Engineer: A tryptophan on a helix of our target, a DUF1828 domain-containing protein, marks the site this nanobody covers.

The target sequence is: MICSTVLSNLGYECHSIADDLILINTPFTFEDGSVIQAYIEQVGENRFTVTDDAQTLWEMNGRGINLTTNRINHIKSTLKRYGLNLNDRAEINTTTSGEMLSHNLQRIIQAAIITDTLAMDWYNNVPIDKFEMTVKSDFRHHQFSQHIGFDVKKSGLSGHQITIPILLTGGERHTKQIFTTSVKAKGSWSSAYGVLGKIMDLTNPTAQINDESYVVIDDKAVGDQLNKLILLFNQSPAKILPYDKKDIWIEKLAA

The starting nanobody is: QVQLQESGGGLVQPGGSLRLSCAASGFDLIRGRMYWVRQAPEKGLEWVSTISNYGEITYYKDSVKGRFTVSRDNAKNTLYLQMNSLKPEDAAQYYCAKPGGFDFEGGKLIWSRGQGTQVTVSS

In silico complex, binder last:
Amino acid sequence: MICSTVLSNLGYECHSIADDLILINTPFTFEDGSVIQAYIEQVGENRFTVTDDAQTLWEMNGRGINLTTNRINHIKSTLKRYGLNLNDRAEINTTTSGEMLSHNLQRIIQAAIITDTLAMDWYNNVPIDKFEMTVKSDFRHHQFSQHIGFDVKKSGLSGHQITIPILLTGGERHTKQIFTTSVKAKGSWSSAYGVLGKIMDLTNPTAQINDESYVVIDDKAVGDQLNKLILLFNQSPAKILPYDKKDIWIEKLAA
Amino acid sequence: QVQLQESGGGLVQPGGSLRLSCAASGFDLIRGRMYWVRQAPEKGLEWVSTISNYGEITYYKDSVKGRFTVSRDNAKNTLYLQMNSLKPEDAAQYYCAKPGGFDFEGGKLIWSRGQGTQVTVSS
């Protein structure tokens, strides 16, 4: 009962543009607030192309990000790992069967988010996150049996350097990677999407074991948008830690 | 053969209005997002507005928001830009556009656009 309601309220919209063409408006946005869109075009019997229609690179260009050859090659390398292509029309796409449409739609959305996250690192005007500083302070003042690292750099699957705000390591157990995000009720979601992209770039889809990822959310600041924020990260391997329950989950992380 | 033909430009006084049209041929407008871009003398191309396939989602450059309205009539294969409260800084050659490719030498995305239509605003 609640599963059906949750799925119907995710914010996906499907539009049949033509007999052979479907537009999907996703609930996700680029950093500038533009809705991430995808198209599904039938190109043969049980053969479909899933594409962003060049939106991802156009949005980066619109924000003034210079798409150098090195940056384009970086994007292409990332896309290959997900079975996606970047073609001469700047489209991110793949060709698939009907049975794999939903999977490849998710891959296109992931690619748009990951590429947008790379753009944030190329555009070094990212504001300092006061919420992250608050969470780091809480971790500094708490007793952990694990080793705590702050602002630890790791290479993502893309080869891009990712800064992990808080890293817990200990023995043979899974490393815990802790990210933070603060989304105001009427504010930009760029922080949340950036964190999602980093988690996805750090998660090897073919690995048997990945480090555990956690996202501390500023649950009081987000107001009535909390369910959307939770649903966003439920599409990732990350576990969500509401800041209002800090005293409970920080003890569990320390165990 | 894909072609875009802009029209409706002209001379107008500050505060006036113009309605630009863009007729497309060789492809169906409904199959993709469309854009308006403009170019003032000695300046580069500047993005103005974006419109989704049915017009259900529109975006505007901050300086024109509230004054310009992008729309489309897919049955006529035509894109429109209603420009109200025009200012001298809006004077430019206006183009309807779609993504045209990537310029590997310059590292830049290329607009596929028409010849444009001139908008002149003078007091």
């Amino acid at each position: 009962m609640i599963c059906s309601t949750v799925l119907s309220n995710l914010g996906y919209e499907c539009h049949s543009i033509a007999d052979d063409l479907i537009l999907i408006n996703t609930p996700f946005t680029f950093e500038d607030g533009s809705v991430i869109q995808a198209y599904i075009e039938q190109v043969g019997e049980n053969r479909f192309t899933v594409t962003d229609d060049a939106q991802t690179l156009w949005e980066m260009n619109g924000r003034g990000i210079n798409l150098t050859t090195n940056r384009i090659n970086h994007i292409k390398s990332t896309l290959k790992r997900y079975g996606l292509n970047l073609n001469d029309r700047a489209e991110i796409n793949t060709t698939t069967s009907g049975e794999m449409l939903s999977h490849n739609l998710q891959r296109i959305i992931q690619a748009a988010i990951i590429t947008d996250t790379l753009a944030m690192d190329w555009y070094n005007n990212v504001p300092i996150d006061k919420f992250e500083m608050t969470v780091k302070s809480d971790f500094r003042h708490h007793q952990f049996s694990q080793h705590i690292g702050f602002d630890v750099k790791k290479s993502g699957l893309s080869g891009h350097q990712i800064t992990i705000p808080i890293l817990l390591t200990g023995g043979e157990r899974h490393t815990k990677q802790i990210f933070t995000t603060s989304v105001k009720a009427k504010g930009s979601w760029s922080s949340a999407y950036g964190v999602l992209g980093k988690i996805m770039d750090l998660t090897n889809p073919t690995a048997q074991i990945n480090d555990e990822s956690y996202v501390v959310i500023d649950d009081k600041a987000v107001g009535d948008q909390l369910n959307k924020l939770i649903l966003l990260f439920n599409q990732s391997p990350a576990k969500i830690l509401p800041y209002d329950k800090k005293d409970i989950w920080i003890e569990k992380l320390a165990a | 053969q894909v072609q875009l033909q802009e029209s409706g430009g002209g001379l107008v006084q500050p505060g006036g209005s113009l309605r630009l049209s863009c007729a497309a041929s060789g492809f169906d407008l409904i199959r993709g997002r469309m854009y308006w871009v403009r170019q003032a003398p000695e300046k580069g191309l500047e993005w103005v507005s974006t419109i989704s396939n049915y017009g259900e989602i529109t975006y505007y450059k901050d300086s024109v928001k509230g004054r310009f309205t992008v729309s489309r009539d897919n049955a006529k294969n035509t894109l429109y830009l209603q420009m109200n409260s025009l200012k001298p800084e809006d004077a430019a050659q206006y183009y309807c556009a779609k993504p045209g490719g990537f310029d590997f030498e310059g590292g830049k995305l290329i607009w596929s656009r028409g010849q444009g239509t001139q908008v002149t605003v003078s007091s």

Analyst: The structures and changes in binding discussed here are all predicted, and none is measured. Residues are numbered sequentially along each chain, without an antibody scheme.

Engineer: Binder I57, in CDR2, rests against target V35. Is the I57Y candidate predicted to bind more strongly?

Analyst: Yes, much more strongly. The tyrosine keeps V35 and also reaches target N25, so its broader ring probably covers more surface, although binder Y54 loses a hydrogen bond to the target's S16 backbone. This becomes the parent sequence.

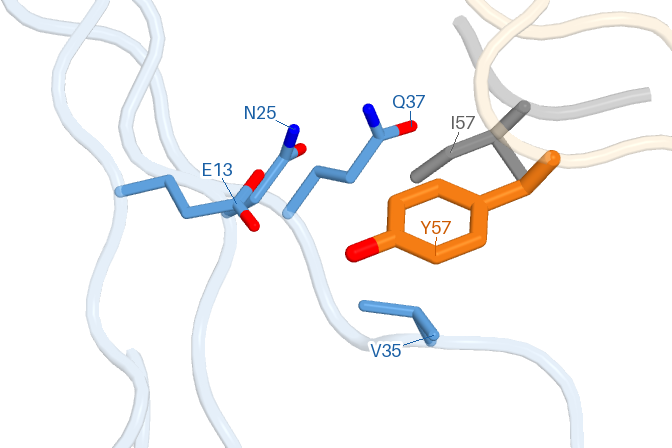
I57Y near target N25 and V35, with the old side chain gray, the new one orange and target residues blue. Only one of the repeated predictions is pictured each time, with dashes for its possible hydrogen bonds; only those that persist from model to model count as bonds in the text.

Engineer: In CDR3, G101 grazes target W58, D88 and R89, while F102 contacts target L67 and I72 and shares a backbone hydrogen bond with D88. Is G101Y with F102L favourable or unfavourable?

Analyst: Favourable, as modelled, and both enter the parent sequence. Y101 remains peripheral. L102 keeps the backbone bond and settles among target I72, L86 and A90. Leucine may fit that hydrophobic patch better, though the two replacements cannot be separated.

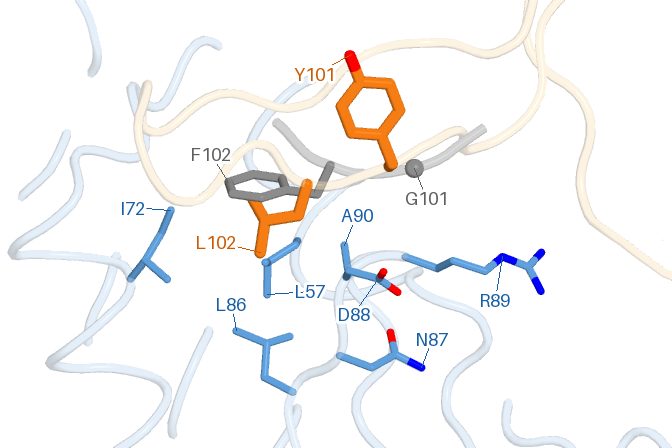
F102L and G101Y near target I72, L86, D88, R89 and A90.

Engineer: Y54 in CDR2 lies against target H15, I17 and L23. Is Y54F tolerated without loss of affinity?

Analyst: Yes, with predicted affinity about unchanged. Phenylalanine keeps those contacts, suggesting the hydroxyl adds little. The parent sequence stays.

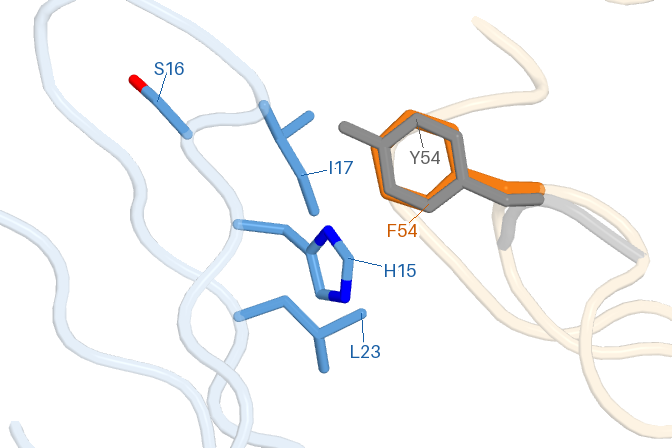
Y54F beside target H15, S16, I17 and L23.

Engineer: I30 in CDR1 touches target I17, P99 in CDR3 meets target A54 and W58, and binder L102 occupies the hydrophobic patch. How would you describe the impact of I30T, P99S and L102H?

Analyst: Strongly negative, the prediction says. T30 scarcely reaches I17, S99 loses A54, and H102 loses target L86 and A90. Each replacement puts a polar group against nonpolar surface, so any could contribute.

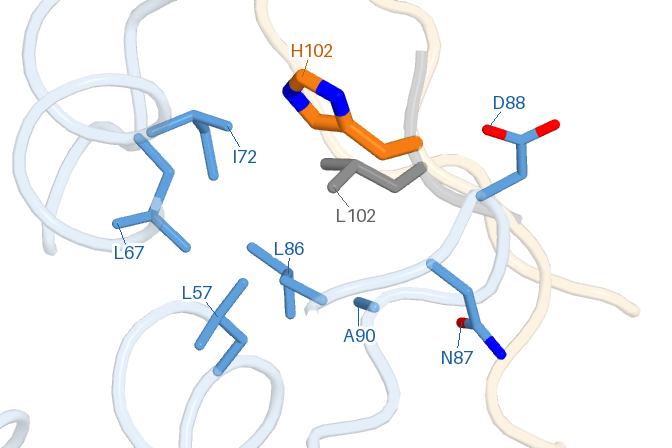
L102H near target I72, L86, D88 and A90.

Engineer: R33 in CDR1 and Y59 in CDR2 hydrogen-bond to the target backbone at D53 and V35 respectively. F104 in CDR3 lies against target I72, K76, N87 and D88. What would you expect R33L, Y59W and F104Q to do to binding, if anything?

Analyst: I would expect them to weaken it greatly. The nanobody cannot be placed reliably, so there are no new contacts to interpret. Losing the arginine's hydrogen bond or the phenylalanine's ring is a plausible cause.

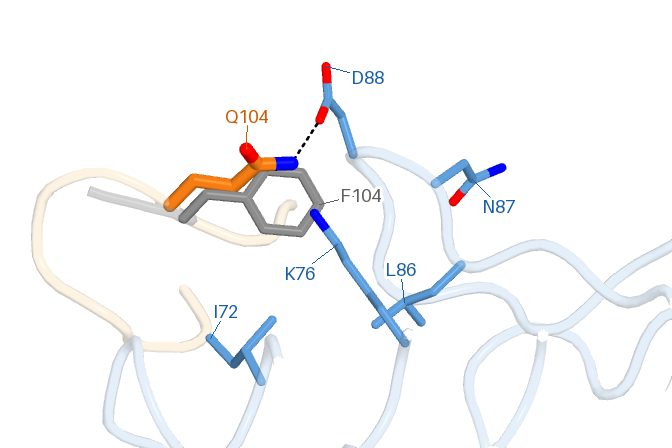
The F104Q site with target I72, K76, L86, N87 and D88.

Engineer: G32 in CDR1 skims target Y39 and D53, S52 in CDR2 skims target Q37, and G106 in CDR3 has no regular partner. Is a candidate with G32H, S52T and G106T predicted to bind more strongly?

Analyst: No, it appears comparable, and none is kept. T52 presses on Q37, but H32 only brushes D53 and T106 the target's L67 to T69 loop. The added contact seems to count for little.

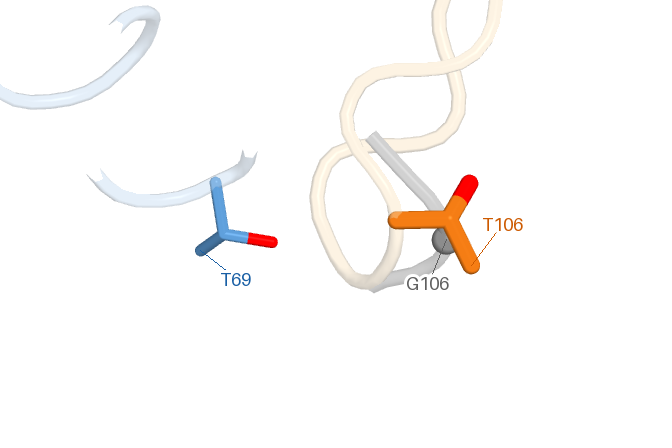
G106T beside target T69.

Engineer: R31 in CDR1 forms a salt bridge with target D20 and leans on L21, while binder L102 contacts target I72, L86 and A90. State whether R31T with L102P is favourable or unfavourable.

Analyst: Very unfavourable, by prediction. T31 makes a backbone hydrogen bond to target Y39, but the salt bridge is gone. P102 shifts to target D88, R89 and A90 and loses its backbone bond, as fits a residue with no amide hydrogen. Both losses probably matter.

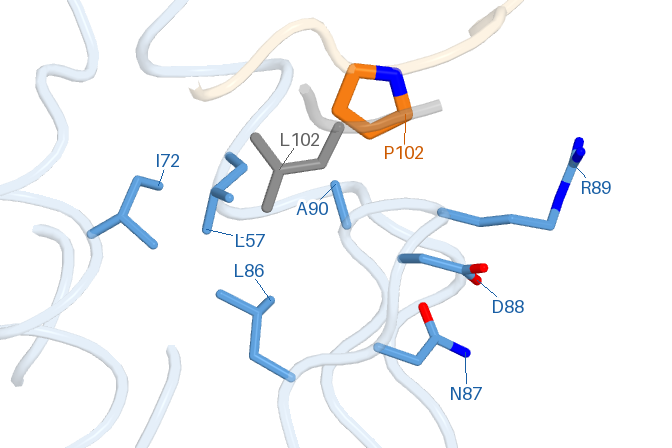
L102P near target I72, L86, D88, R89 and A90.

Engineer: Binder F104 covers target I72, K76, N87 and D88. Is F104W tolerated without loss of affinity?

Analyst: Yes, computed affinity is about the same. Tryptophan keeps I72 and K76 and trades N87 and D88 for target L86, apparently an even exchange. The parent sequence retains F104.

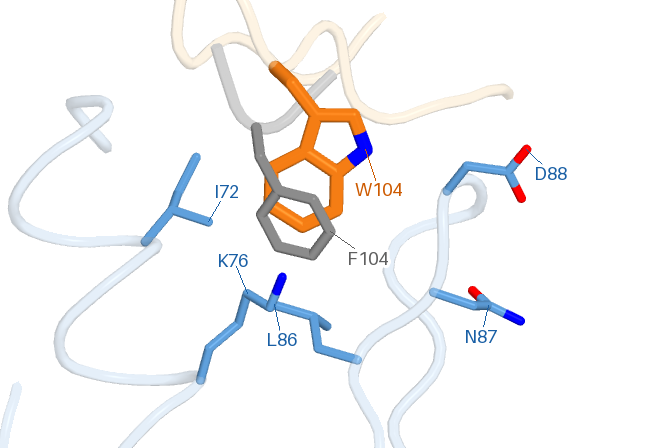
F104W among target I72, K76, L86, N87 and D88.

Engineer: Binder G32 grazes target Y39 and D53, T50 in CDR2 grazes target E59, and binder L102 fills its hydrophobic patch. What is the impact of G32R, T50L and L102G?

Analyst: Most likely very negative for predicted binding. R32 gains a salt bridge with D53 and L50 still hardly meets E59, while G102 gives up the patch and the backbone bond. Emptying the patch may outweigh the new charge pair.

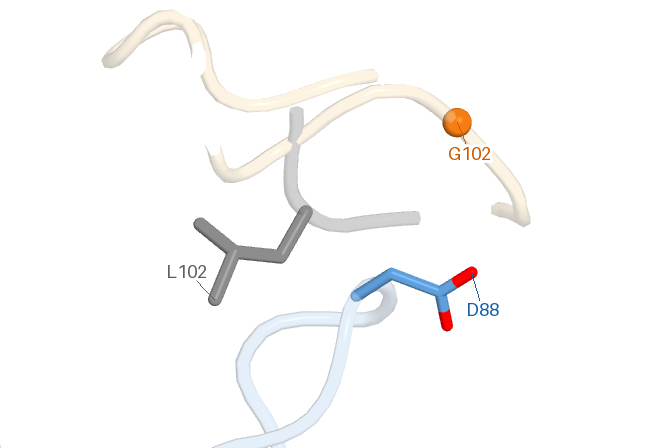
L102G near target D88, with the old binder laid onto the new pose.

Engineer: Binder G32 makes only glancing contact, G106 makes no steady contact, and I110 in CDR3 brushes target W58. What should G32H, G106T and I110Y do to binding?

Analyst: They are expected to strengthen it, and all three join the parent sequence. Each new side chain touches the target only lightly, so direct contacts do not explain the gain. G32H and G106T looked neutral alongside S52T, which points tentatively to I110Y.

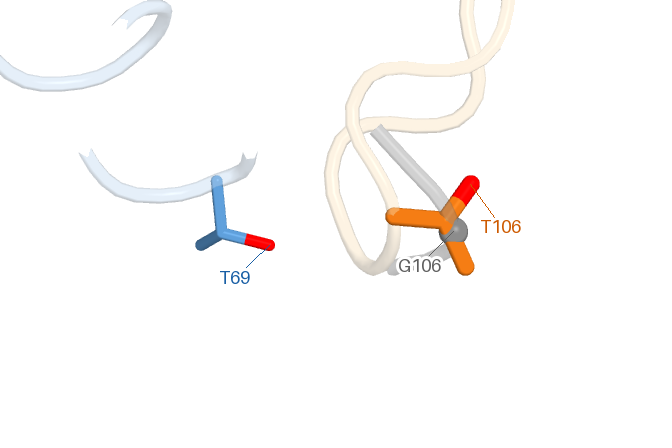
G106T next to target T69.

Engineer: Binder R31 pairs with target D20 and E41. In CDR3, G100 skims target W58, D88 and R89, and W111 rests on W58. Is a candidate with R31N, G100V and W111F predicted to bind more strongly?

Analyst: No, it appears to bind far more weakly, and no dependable arrangement of the complex emerges. Lost salt bridges, crowding by valine and a smaller ring against W58 are all possible reasons.

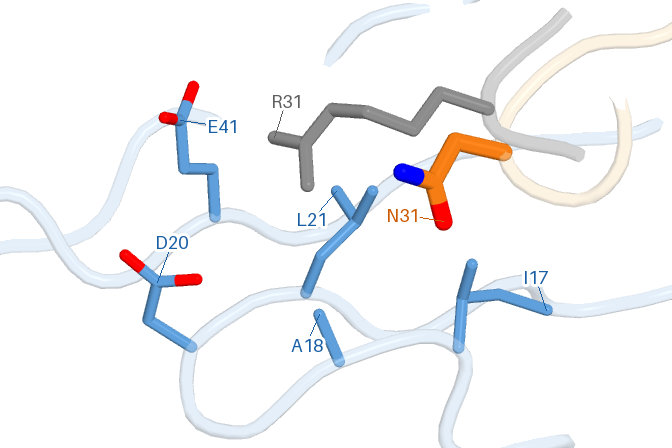
The R31N site with target I17, A18, D20, L21 and E41.

Engineer: Binder Y54 covers target H15, I17 and L23 and bonds to the S16 backbone. Binder P99 meets target A54 and W58, and binder Y110 brushes W58. Are Y54L, P99Q and Y110F together favourable or unfavourable?

Analyst: Favourable in the prediction, giving a new parent sequence. L54 keeps the packing without the hydrogen bond, and F110 stays marginal. Q99 retains A54 and W58 while adding packing and a hydrogen bond to target D53. That is a plausible source of the gain, though it is not isolated.

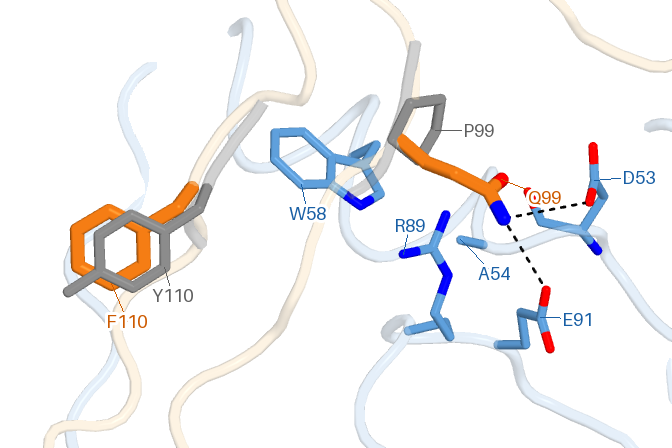
P99Q and Y110F near target D53, A54 and W58.

Engineer: Binder T50 hardly reaches target E59, and binder G100 skims target W58 and R89. Are T50Y and G100R tolerated without loss of affinity?

Analyst: No, much predicted affinity is lost. Y50 hydrogen-bonds to E59 and R100 gains nothing, while binder L54, Q99 and L102 each lose some packing. The added bulk may unseat the nanobody, and R100 may also be repelled by target R89.

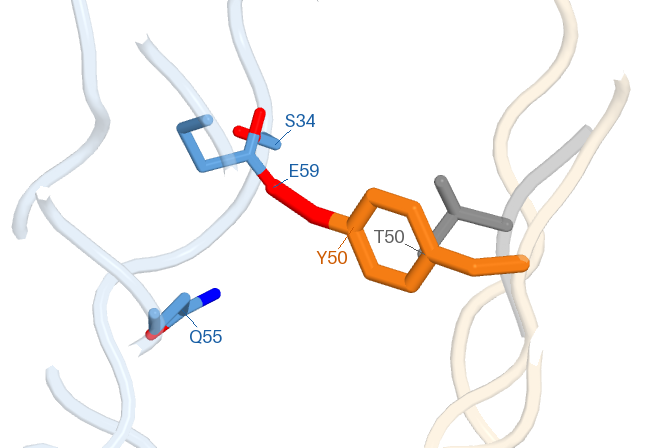
T50Y near target S34, Q55 and E59.

Engineer: G107 in CDR3 lightly touches target L67, T68, T69 and I72. How would you describe the impact of G107L?

Analyst: Negative for modelled binding, most likely. Leucine sits against L67 and T68, but binder L102 loses target I72, binder L54 loses target L23, and framework W47 loses target G62. A large side chain here may displace its neighbours or restrict a loop shape that glycine allows.

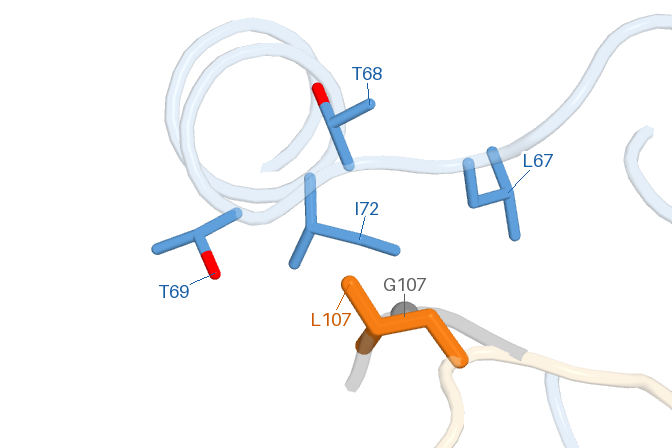
G107L beside target L67, T68, T69 and I72.

Engineer: In CDR2, N53 hydrogen-bonds to target Y39 and E56 to target N25, while binder Q99 bonds to target D53. What would you expect from N53P, E56D and Q99P?

Analyst: I would expect weaker binding. Both prolines keep some packing but forfeit those hydrogen bonds. D56 still bonds to N25, yet its negative charge lies close to target E13. Lost bonds and repulsion could both contribute.

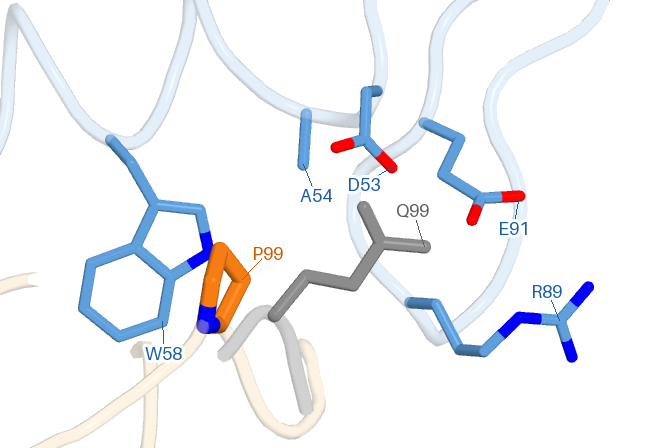
Q99P near target D53, A54 and W58.

Engineer: Binder I30 rests on target I17, and binder G107 skims target L67, T68, T69 and I72. Is I30L with G107I predicted to bind more strongly?

Analyst: No, it appears to bind more weakly. L30 keeps I17 and I107 presses on the residues glycine skimmed, but binder L102 loses target I72 and L86, and binder E105 loses its backbone bond to T69. The resemblance to G107L suggests bulk at 107 is the trouble.

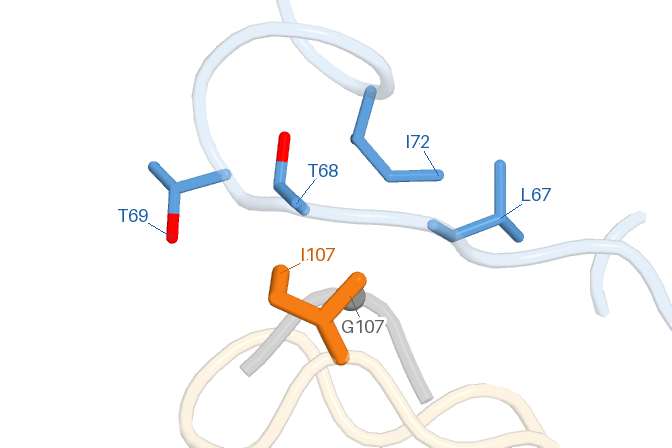
G107I beside target L67, T68, T69 and I72.

Engineer: Which candidate ranks highest overall?

Analyst: The parent sequence carrying G32H, Y54L, I57Y, P99Q, G101Y, F102L, G106T and I110F relative to the start. It is predicted to bind far better than the starting nanobody, with a confidently modelled interface.

Its sequence is: QVQLQESGGGLVQPGGSLRLSCAASGFDLIRHRMYWVRQAPEKGLEWVSTISNLGEYTYYKDSVKGRFTVSRDNAKNTLYLQMNSLKPEDAAQYYCAKQGYLDFETGKLFWSRGQGTQVTVSS

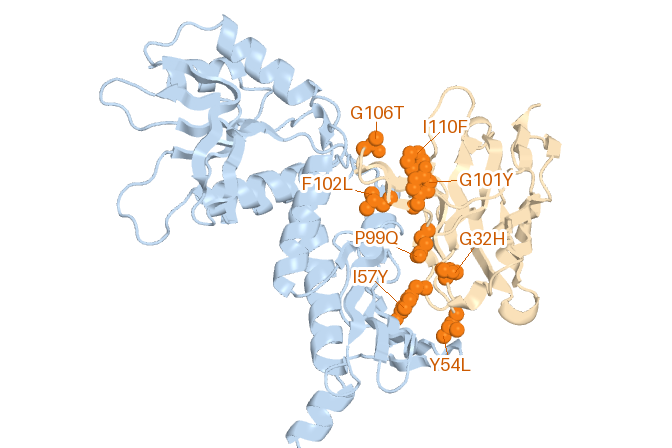
The whole final complex, with the target pale blue, the binder pale orange and side chains that differ from the start as orange spheres.

Engineer: What does this target want from a binder?

Analyst: The predictions favour a CDR3 that surrounds target W58 with Q99, L109 and W111, the glutamine also bonding to target D53. The patch around target I72 and L86 suits leucine at binder position 102, with its backbone bond to target D88 intact, and an aromatic ring at 104.

In CDR2 they favour tyrosine at 57, the clearest single gain, a hydrophobic side chain at 54, and hydrogen-bonding groups at 53, 56 and 59. In CDR1 they favour keeping R31 for target D20 and E41, and R33 for the target's D53 backbone. Many of these preferences rest on grouped replacements, so they are less certain individually.

The predictions argue against large aliphatic side chains at binder position 107 and, more tentatively, against bulk at 50 and 100 or histidine, proline and glycine at 102. A new contact tends not to pay when it loosens the packing of binder L102.